Scientist: The target is a bacterial DUF488 domain-containing protein: MKKYQLFTVGYEGRQIDEFISYLKQFNVDKLIDIREIPLSRKRGFSKTSLRIRLEQENIEYIHIKALGSPSSIRNQLRFDWNYDNFFKSYDEHLSNNMNSVKEVLDILSKGNTCIMCFERSHEKCHRNVVADKIKEYDGNGLQIRHI

The starting binder is a nanobody: AVQLQASGGGFVQPGGSLRLSCAASGFTISTYWMGWFRQAPGKEREFVSAIDGDEGDTYYADSVKGRFTISRDNSKNTVYLQMNSLRAEDTATYYCARITEGLGDSLYRPRSYDVWGQGTQVTVSS

This is the structural model for those sequences.
Amino acid sequence: MKKYQLFTVGYEGRQIDEFISYLKQFNVDKLIDIREIPLSRKRGFSKTSLRIRLEQENIEYIHIKALGSPSSIRNQLRFDWNYDNFFKSYDEHLSNNMNSVKEVLDILSKGNTCIMCFERSHEKCHRNVVADKIKEYDGNGLQIRHI
Amino acid sequence: AVQLQASGGGFVQPGGSLRLSCAASGFTISTYWMGWFRQAPGKEREFVSAIDGDEGDTYYADSVKGRFTISRDNSKNTVYLQMNSLRAEDTATYYCARITEGLGDSLYRPRSYDVWGQGTQVTVSS
């Protein structure tokens, strides 16, 4: 019996083979990359390489750029370390991009779905705001699992 | 051999337009991130624009947004930079470049790019 849930994950501190095994442990069918700029110095985590590796394991890769945190607010966070302002600014950005929130729910209706960004802790990542907004918008008891 | 050849530079008056081309050989551009940088005399190379190798999402430096458009033609294995509303401060040598997996985590840093074309000069002057 399939639970009504959305997973979130960060790849900080993980190598690509470990990351893919972790997704498979949770039976993730679809990974949504919510980085504004899906590039990484960590091998396997830039968009094209990540897509290839995931699709080899029958996990669909989707990039939703509009759900990324804009560079301006990320740069401000790196300067002042003010997470309250970061999440407030990101929430405003997300409110202007609710079609992308709807897109996540459409994807979720078709398989076990996980949203991904860099940070290991969801508490330091905009994915926390995305997950909360999706749950609120959905209103149907969606369970968020931060893995 | 993997090579990039930038062309299309020239002299133009302020408000004018130019189109730069970056022809690739030895690899297929459709699977790589491709970018444009520029360098004015006495300054460091700065990011101008990039296009991803998958869905073709585009990225721009704030100084060029709304004026420059990056695109690609996979059948010609070529990336383009359409430069409109040119200003004197756009005067620079323009370089195209490719990102390789594992080298970069920022579009803005030249070290994220592993293959560089020779530059093409753009001069904007009255």

How does it sit?

Colleague: Its CDR2 loop faces the target's Lys47, Arg51 and Lys65, while CDR1 and CDR3 meet a target loop spanning Glu36 to Arg41. Numbering is sequential along each chain, with no antibody scheme. All structures and outcomes here are computed, not measured.

Scientist: Call the best design so far the template. The binder's Leu107 rests against target Ile37 and Leu39. Is Leu107→Phe an improvement?

Colleague: No, it's a predicted step backward. The variant has no reliable pose, but a rigid ring may fit this nonpolar patch less well than leucine.

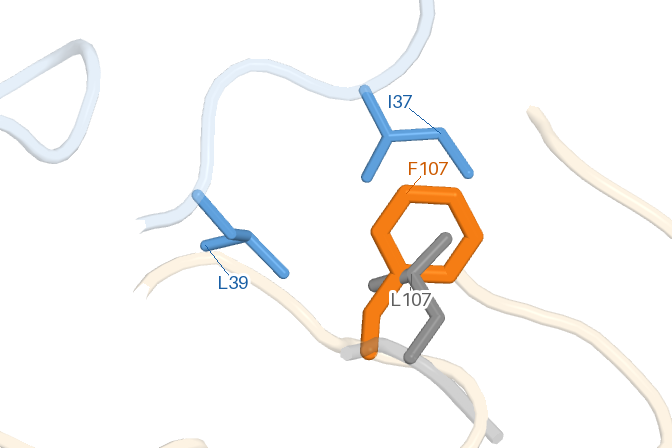
Leu107→Phe overlaid on the template's pose near Ile37 and Leu39, with the old side chain gray, the new orange and target residues blue. These views use one predicted model apiece and draw its polar contacts as dashes; the discussion ignores those that don't recur across predictions.

Scientist: Binder Trp33 touches target Pro38 and Leu39, while binder Asp54 touches target Lys47 and salt-bridges Arg51. How do you rate Trp33→Arg with Asp54→Ser?

Colleague: Most likely harmful to predicted binding. The pose is uncertain. Losing either aromatic packing or a charge pair could be responsible.

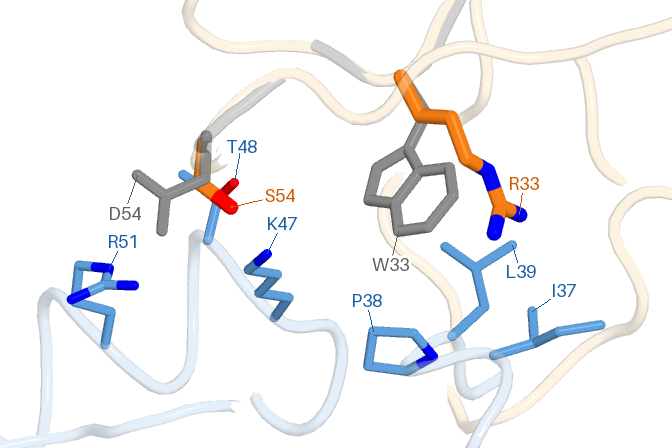
Trp33→Arg and Asp54→Ser overlaid on the template's pose near target Pro38, Leu39, Lys47 and Arg51.

Scientist: Binder Tyr59 hydrogen-bonds to the target's Glu36 backbone and touches Ile37 and Lys65. Would Tyr59→Trp be preferred?

Colleague: Yes, it's predicted to bind better and becomes the template. Tryptophan keeps the backbone bond and Lys65 contact, and meets target Pro38 instead of Ile37. Its broader ring may cover this loop better.

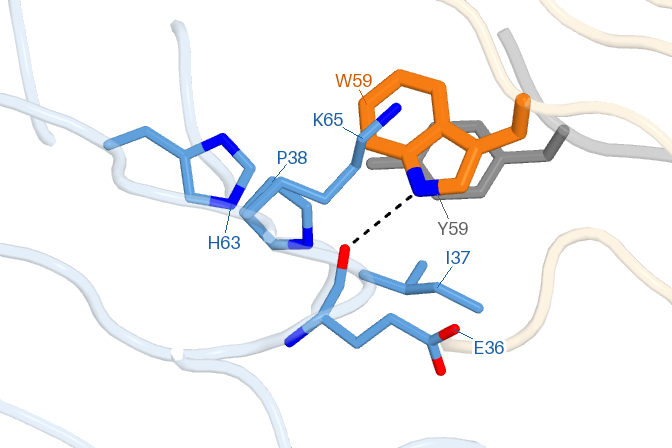
Tyr59→Trp beside target Glu36, Ile37, Pro38 and Lys65.

Scientist: Binder Asp57 salt-bridges target Lys47. What does Asp57→Glu do to affinity?

Colleague: Predicted affinity increases, and the swap is kept. Glutamate holds the bridge and hydrogen-bonds to target His63, as aspartate does in the starting design. The extra carbon probably helps it reach both partners.

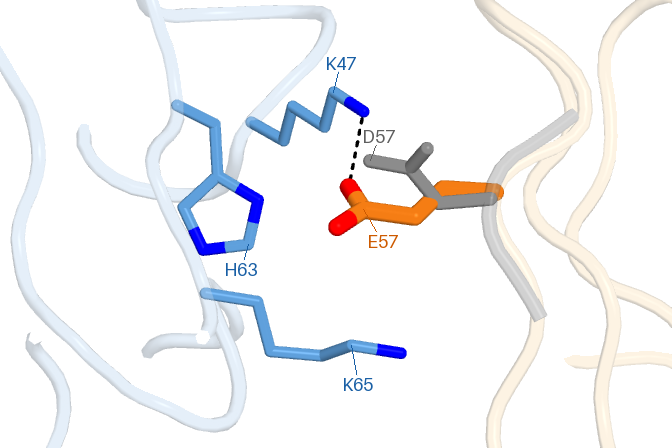
Asp57→Glu beside target Lys47, His63 and Lys65.

Scientist: Binder Thr58 makes a backbone hydrogen bond to target Lys65, and binder Asp105 touches target Ser40. With Thr58→Ala and Asp105→Phe, would binding strengthen?

Colleague: No, it's expected to weaken greatly, with no dependable pose. Alanine can still make backbone bonds, so removing an acid near target Arg41 is a plausible cause, but neither swap is tested alone.

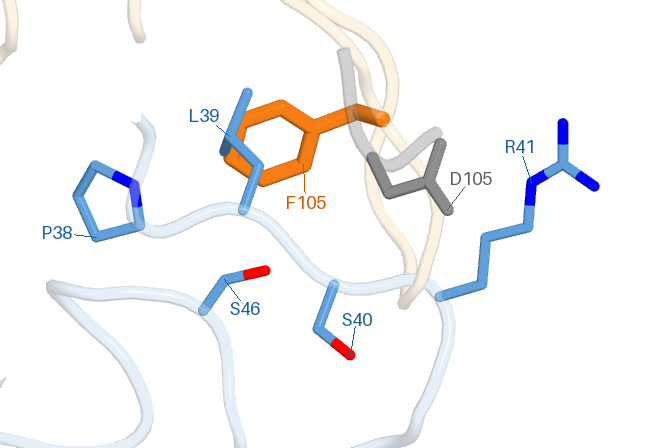
Asp105→Phe overlaid on the template's pose near target Ser40 and Arg41.

Scientist: Binder Trp59 bonds to the target's Glu36 backbone and lies against Pro38 and Lys65. Is Trp59→Tyr an improvement on this template?

Colleague: No, it's a large predicted step backward. Tyrosine touches target Ile37 and Lys65 but misses Pro38 and the backbone bond, suggesting the smaller ring spans this surface poorly.

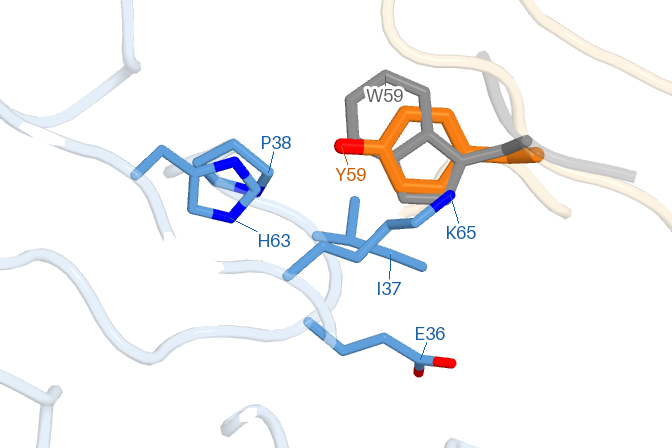
Trp59→Tyr beside target Glu36, Ile37, Pro38 and Lys65.

Scientist: Binder Asp54 still touches target Lys47 and pairs with Arg51. How would you rate Asp54→Tyr?

Colleague: Very harmful, by the prediction. The variant can't be placed reliably, though a bulky neutral ring seems a poor substitute for an acid beside positive side chains.

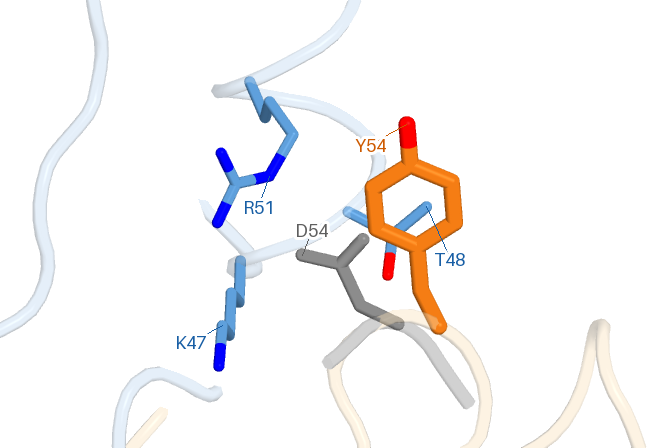
Asp54→Tyr overlaid on the template's pose near target Lys47, Thr48 and Arg51.

Scientist: Binder Glu55 salt-bridges target Lys47 and Arg51, and binder Gly104 grazes target Leu39, Ser40 and Arg41. Would Glu55→Asp with Gly104→Asn be preferred?

Colleague: Yes, modelled binding is better, and both swaps enter the template. Asp55 bridges only Lys47, and Asn104 still just skims the loop. Binder Glu101 loses its hydrogen bond to target Ser49, and binder Leu107 leaves target Leu39. These contacts don't explain the gain, and neither swap can take sole credit.

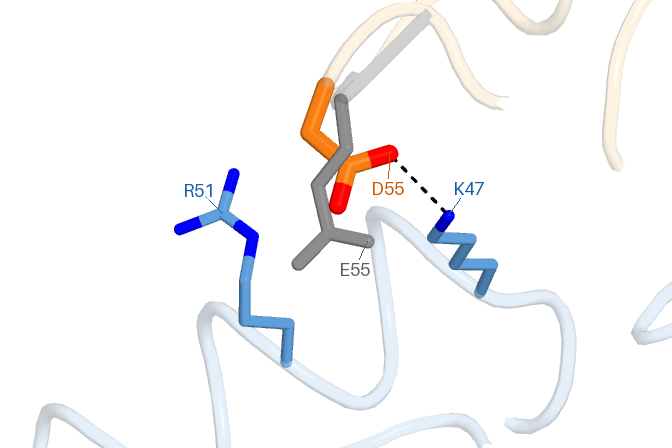
Glu55→Asp beside target Lys47 and Arg51.

Scientist: Binder Glu57 engages target Lys47 and His63, while binder Ser112 has no lasting target contact. How do Glu57→Asp and Ser112→Tyr together affect affinity?

Colleague: Computed affinity decreases. Asp57 gives up both partners for a salt bridge with target Lys65, and Tyr112 finds no steady partner. That fits a benefit from glutamate's reach, although the tyrosine could also matter.

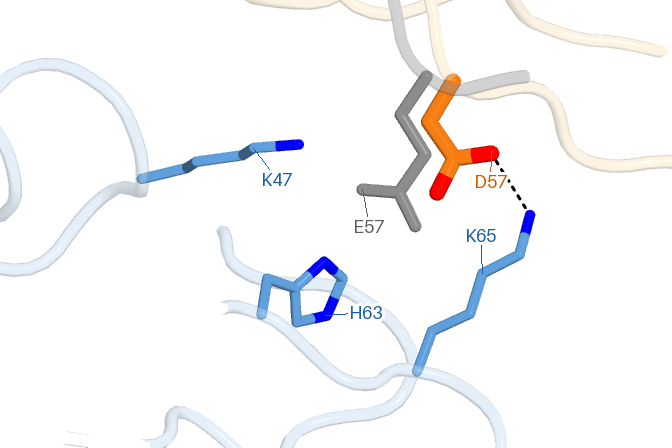
Glu57→Asp beside target Lys47, His63 and Lys65.

Scientist: Binder Gly53 brushes target Thr48. Binder Tyr108 hydrogen-bonds to target Glu36 and lies against it, Ile37 and Ser71. Would Gly53→Lys with Tyr108→Glu strengthen binding?

Colleague: No, it's predicted to weaken sharply. Lys53 touches Thr48, and Glu108 makes only a hydrogen bond to Ser71. The lost ring may matter, as may either new charge, since each lands near like charges on the target.

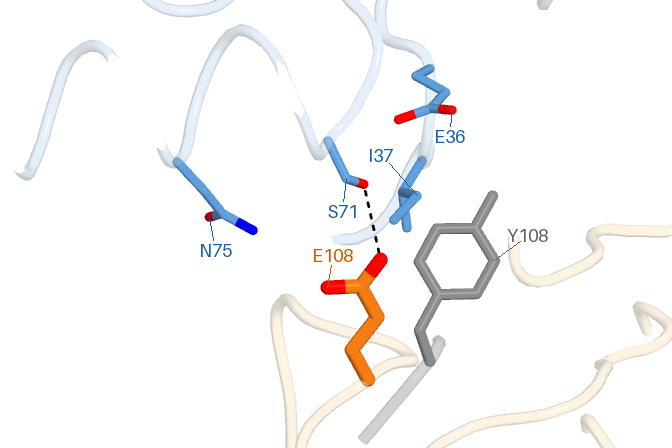
Tyr108→Glu beside target Glu36, Ile37 and Ser71.

Scientist: Binder Leu107 now touches just target Ile37. Is Leu107→Met an improvement?

Colleague: No, modelled binding takes a big step back. Methionine still meets Ile37, but binder Trp59 loses that contact, and binder Asp54 loses its packing against target Lys47 and Thr48. The longer, unbranched chain may shift how the binder sits.

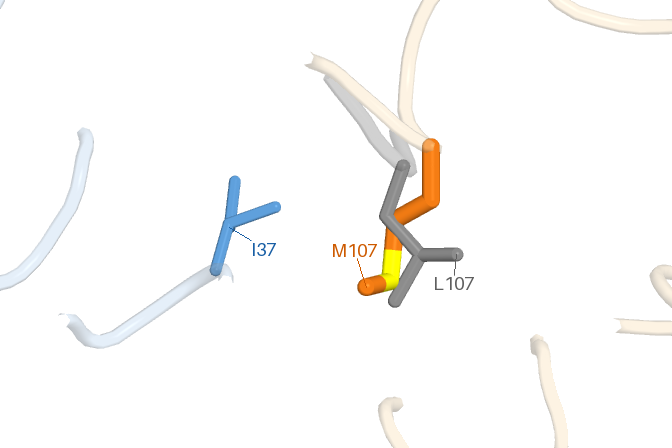
Leu107→Met beside target Ile37.

Scientist: With binder Tyr108 against target Glu36, Ile37 and Ser71, how do you rate Tyr108→Pro alone?

Colleague: Most likely very harmful to predicted binding, and no trustworthy pose emerges. Proline lacks the aromatic ring and hydroxyl, and it may also distort CDR3.

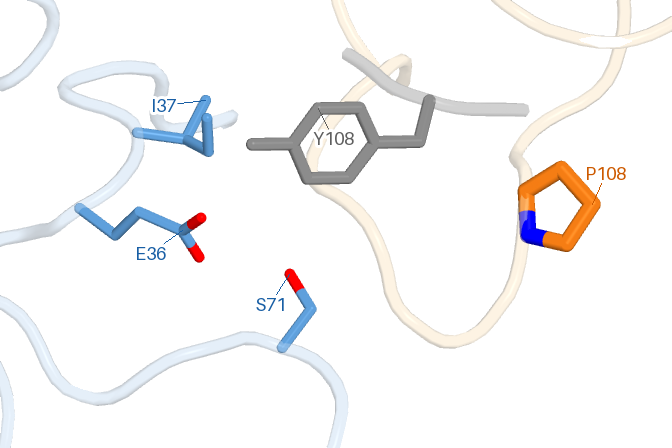
Tyr108→Pro overlaid on the template's pose near target Glu36, Ile37 and Ser71.

Scientist: Binder Arg109 has no persistent target contact in this template. Would Arg109→Glu be preferred?

Colleague: No, the template is predicted to bind better. Glu109 has no steady partner either, but binder Arg111 approaches the like-charged target Arg41, and binder Asp54 loses some packing. The effect is probably indirect.

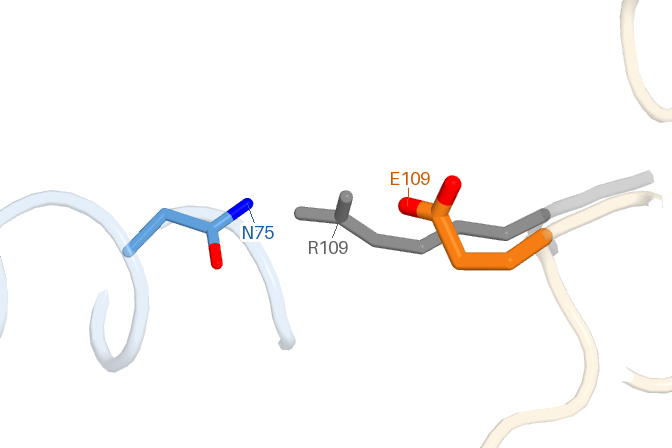
Arg109→Glu with target Asn75.

Scientist: Binder Trp59 now touches target Ile37, Pro38 and Lys65 and bonds to the Glu36 backbone. What does Trp59→Tyr do to affinity here?

Colleague: Predicted affinity falls steeply. Tyrosine again keeps only Ile37 and Lys65. New contacts from binder Asp54 and Glu57 apparently can't make up for the smaller ring.

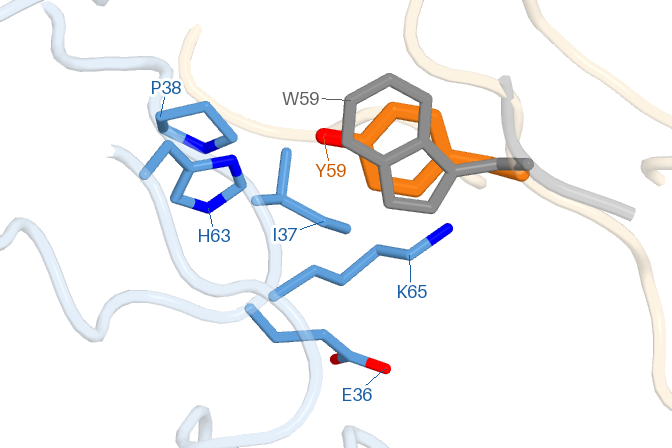
Trp59→Tyr beside target Glu36, Ile37, Pro38 and Lys65.

Scientist: Binder Asp54 nestles against target Lys47, Thr48 and Arg51, salt-bridging the arginine. With Asp54→Glu, would binding get stronger?

Colleague: No, it's expected to weaken. Glutamate retains Thr48 and the Arg51 bridge but loses Lys47. The charge is unchanged, so length probably matters here too.

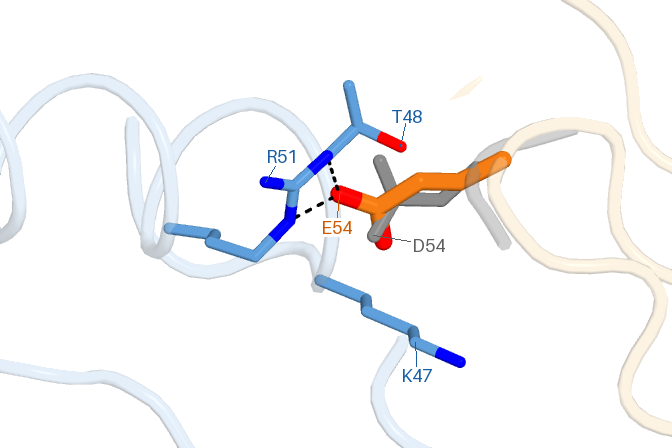
Asp54→Glu beside target Lys47, Thr48 and Arg51.

Scientist: Binder Ile99 only grazes target Leu39. Is Ile99→Met an improvement?

Colleague: No, it's a major predicted setback. Methionine does settle against Leu39, and binder Leu103 reaches target Arg41, but binder Glu101 loses its contact with target Ser46 and its hydrogen bonds to Thr48. Those losses may outweigh the added packing.

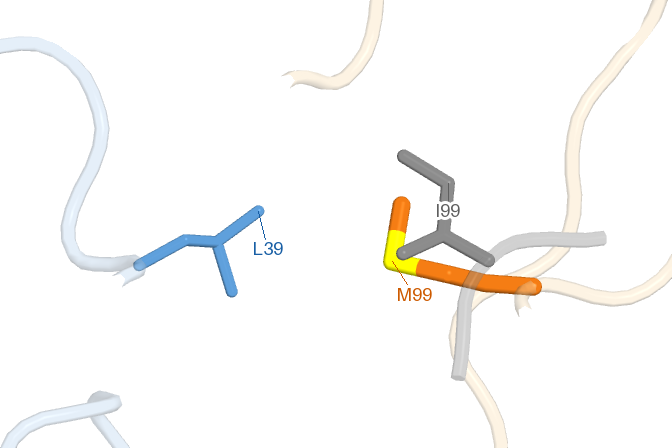
Ile99→Met beside target Leu39.

Scientist: Which variant ranks highest overall?

Colleague: The one carrying Glu55→Asp, Asp57→Glu, Tyr59→Trp and Gly104→Asn. Its predicted binding is far better than the starting design's, and its interface is modelled with confidence.

Its sequence is: AVQLQASGGGFVQPGGSLRLSCAASGFTISTYWMGWFRQAPGKEREFVSAIDGDDGETWYADSVKGRFTISRDNSKNTVYLQMNSLRAEDTATYYCARITEGLNDSLYRPRSYDVWGQGTQVTVSS

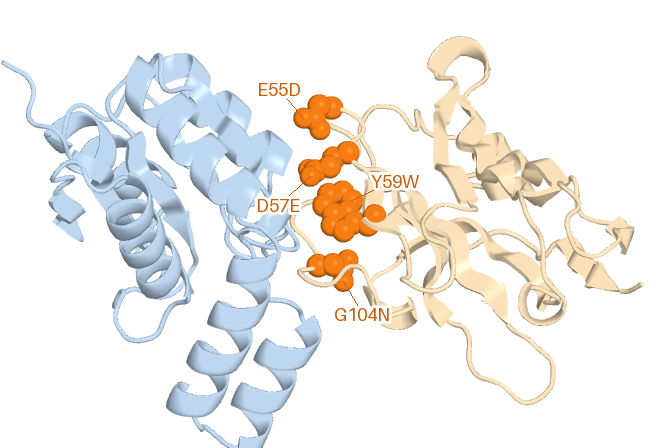
The final complex, with the target pale blue, the binder pale orange and side chains that differ from the start as orange spheres.

Scientist: What does this target want from a binder?

Colleague: The predictions favor an acidic CDR2 facing target Lys47 and Arg51, built from binder Asp52, Asp54, Asp55 and Glu57. Length matters, with the shorter acid preferred at 54 and the longer at 57.

Along the target's Glu36 to Leu39 stretch, they favor binder Trp59 and Tyr108, whose rings combine packing with hydrogen bonding, and a branched Leu107. The best design also keeps binder Trp33 over target Pro38 and Leu39, binder Glu101 bonded to target Thr48 and Ser49, and binder Asp105 paired with target Arg41.

In the binder, they disfavor tyrosine at 54 or 59, phenylalanine at 107, methionine at 99 or 107, proline at 108 and charge reversal at 109. Even residues with little direct contact need care, because a swap there may unsettle the ones that carry the interface.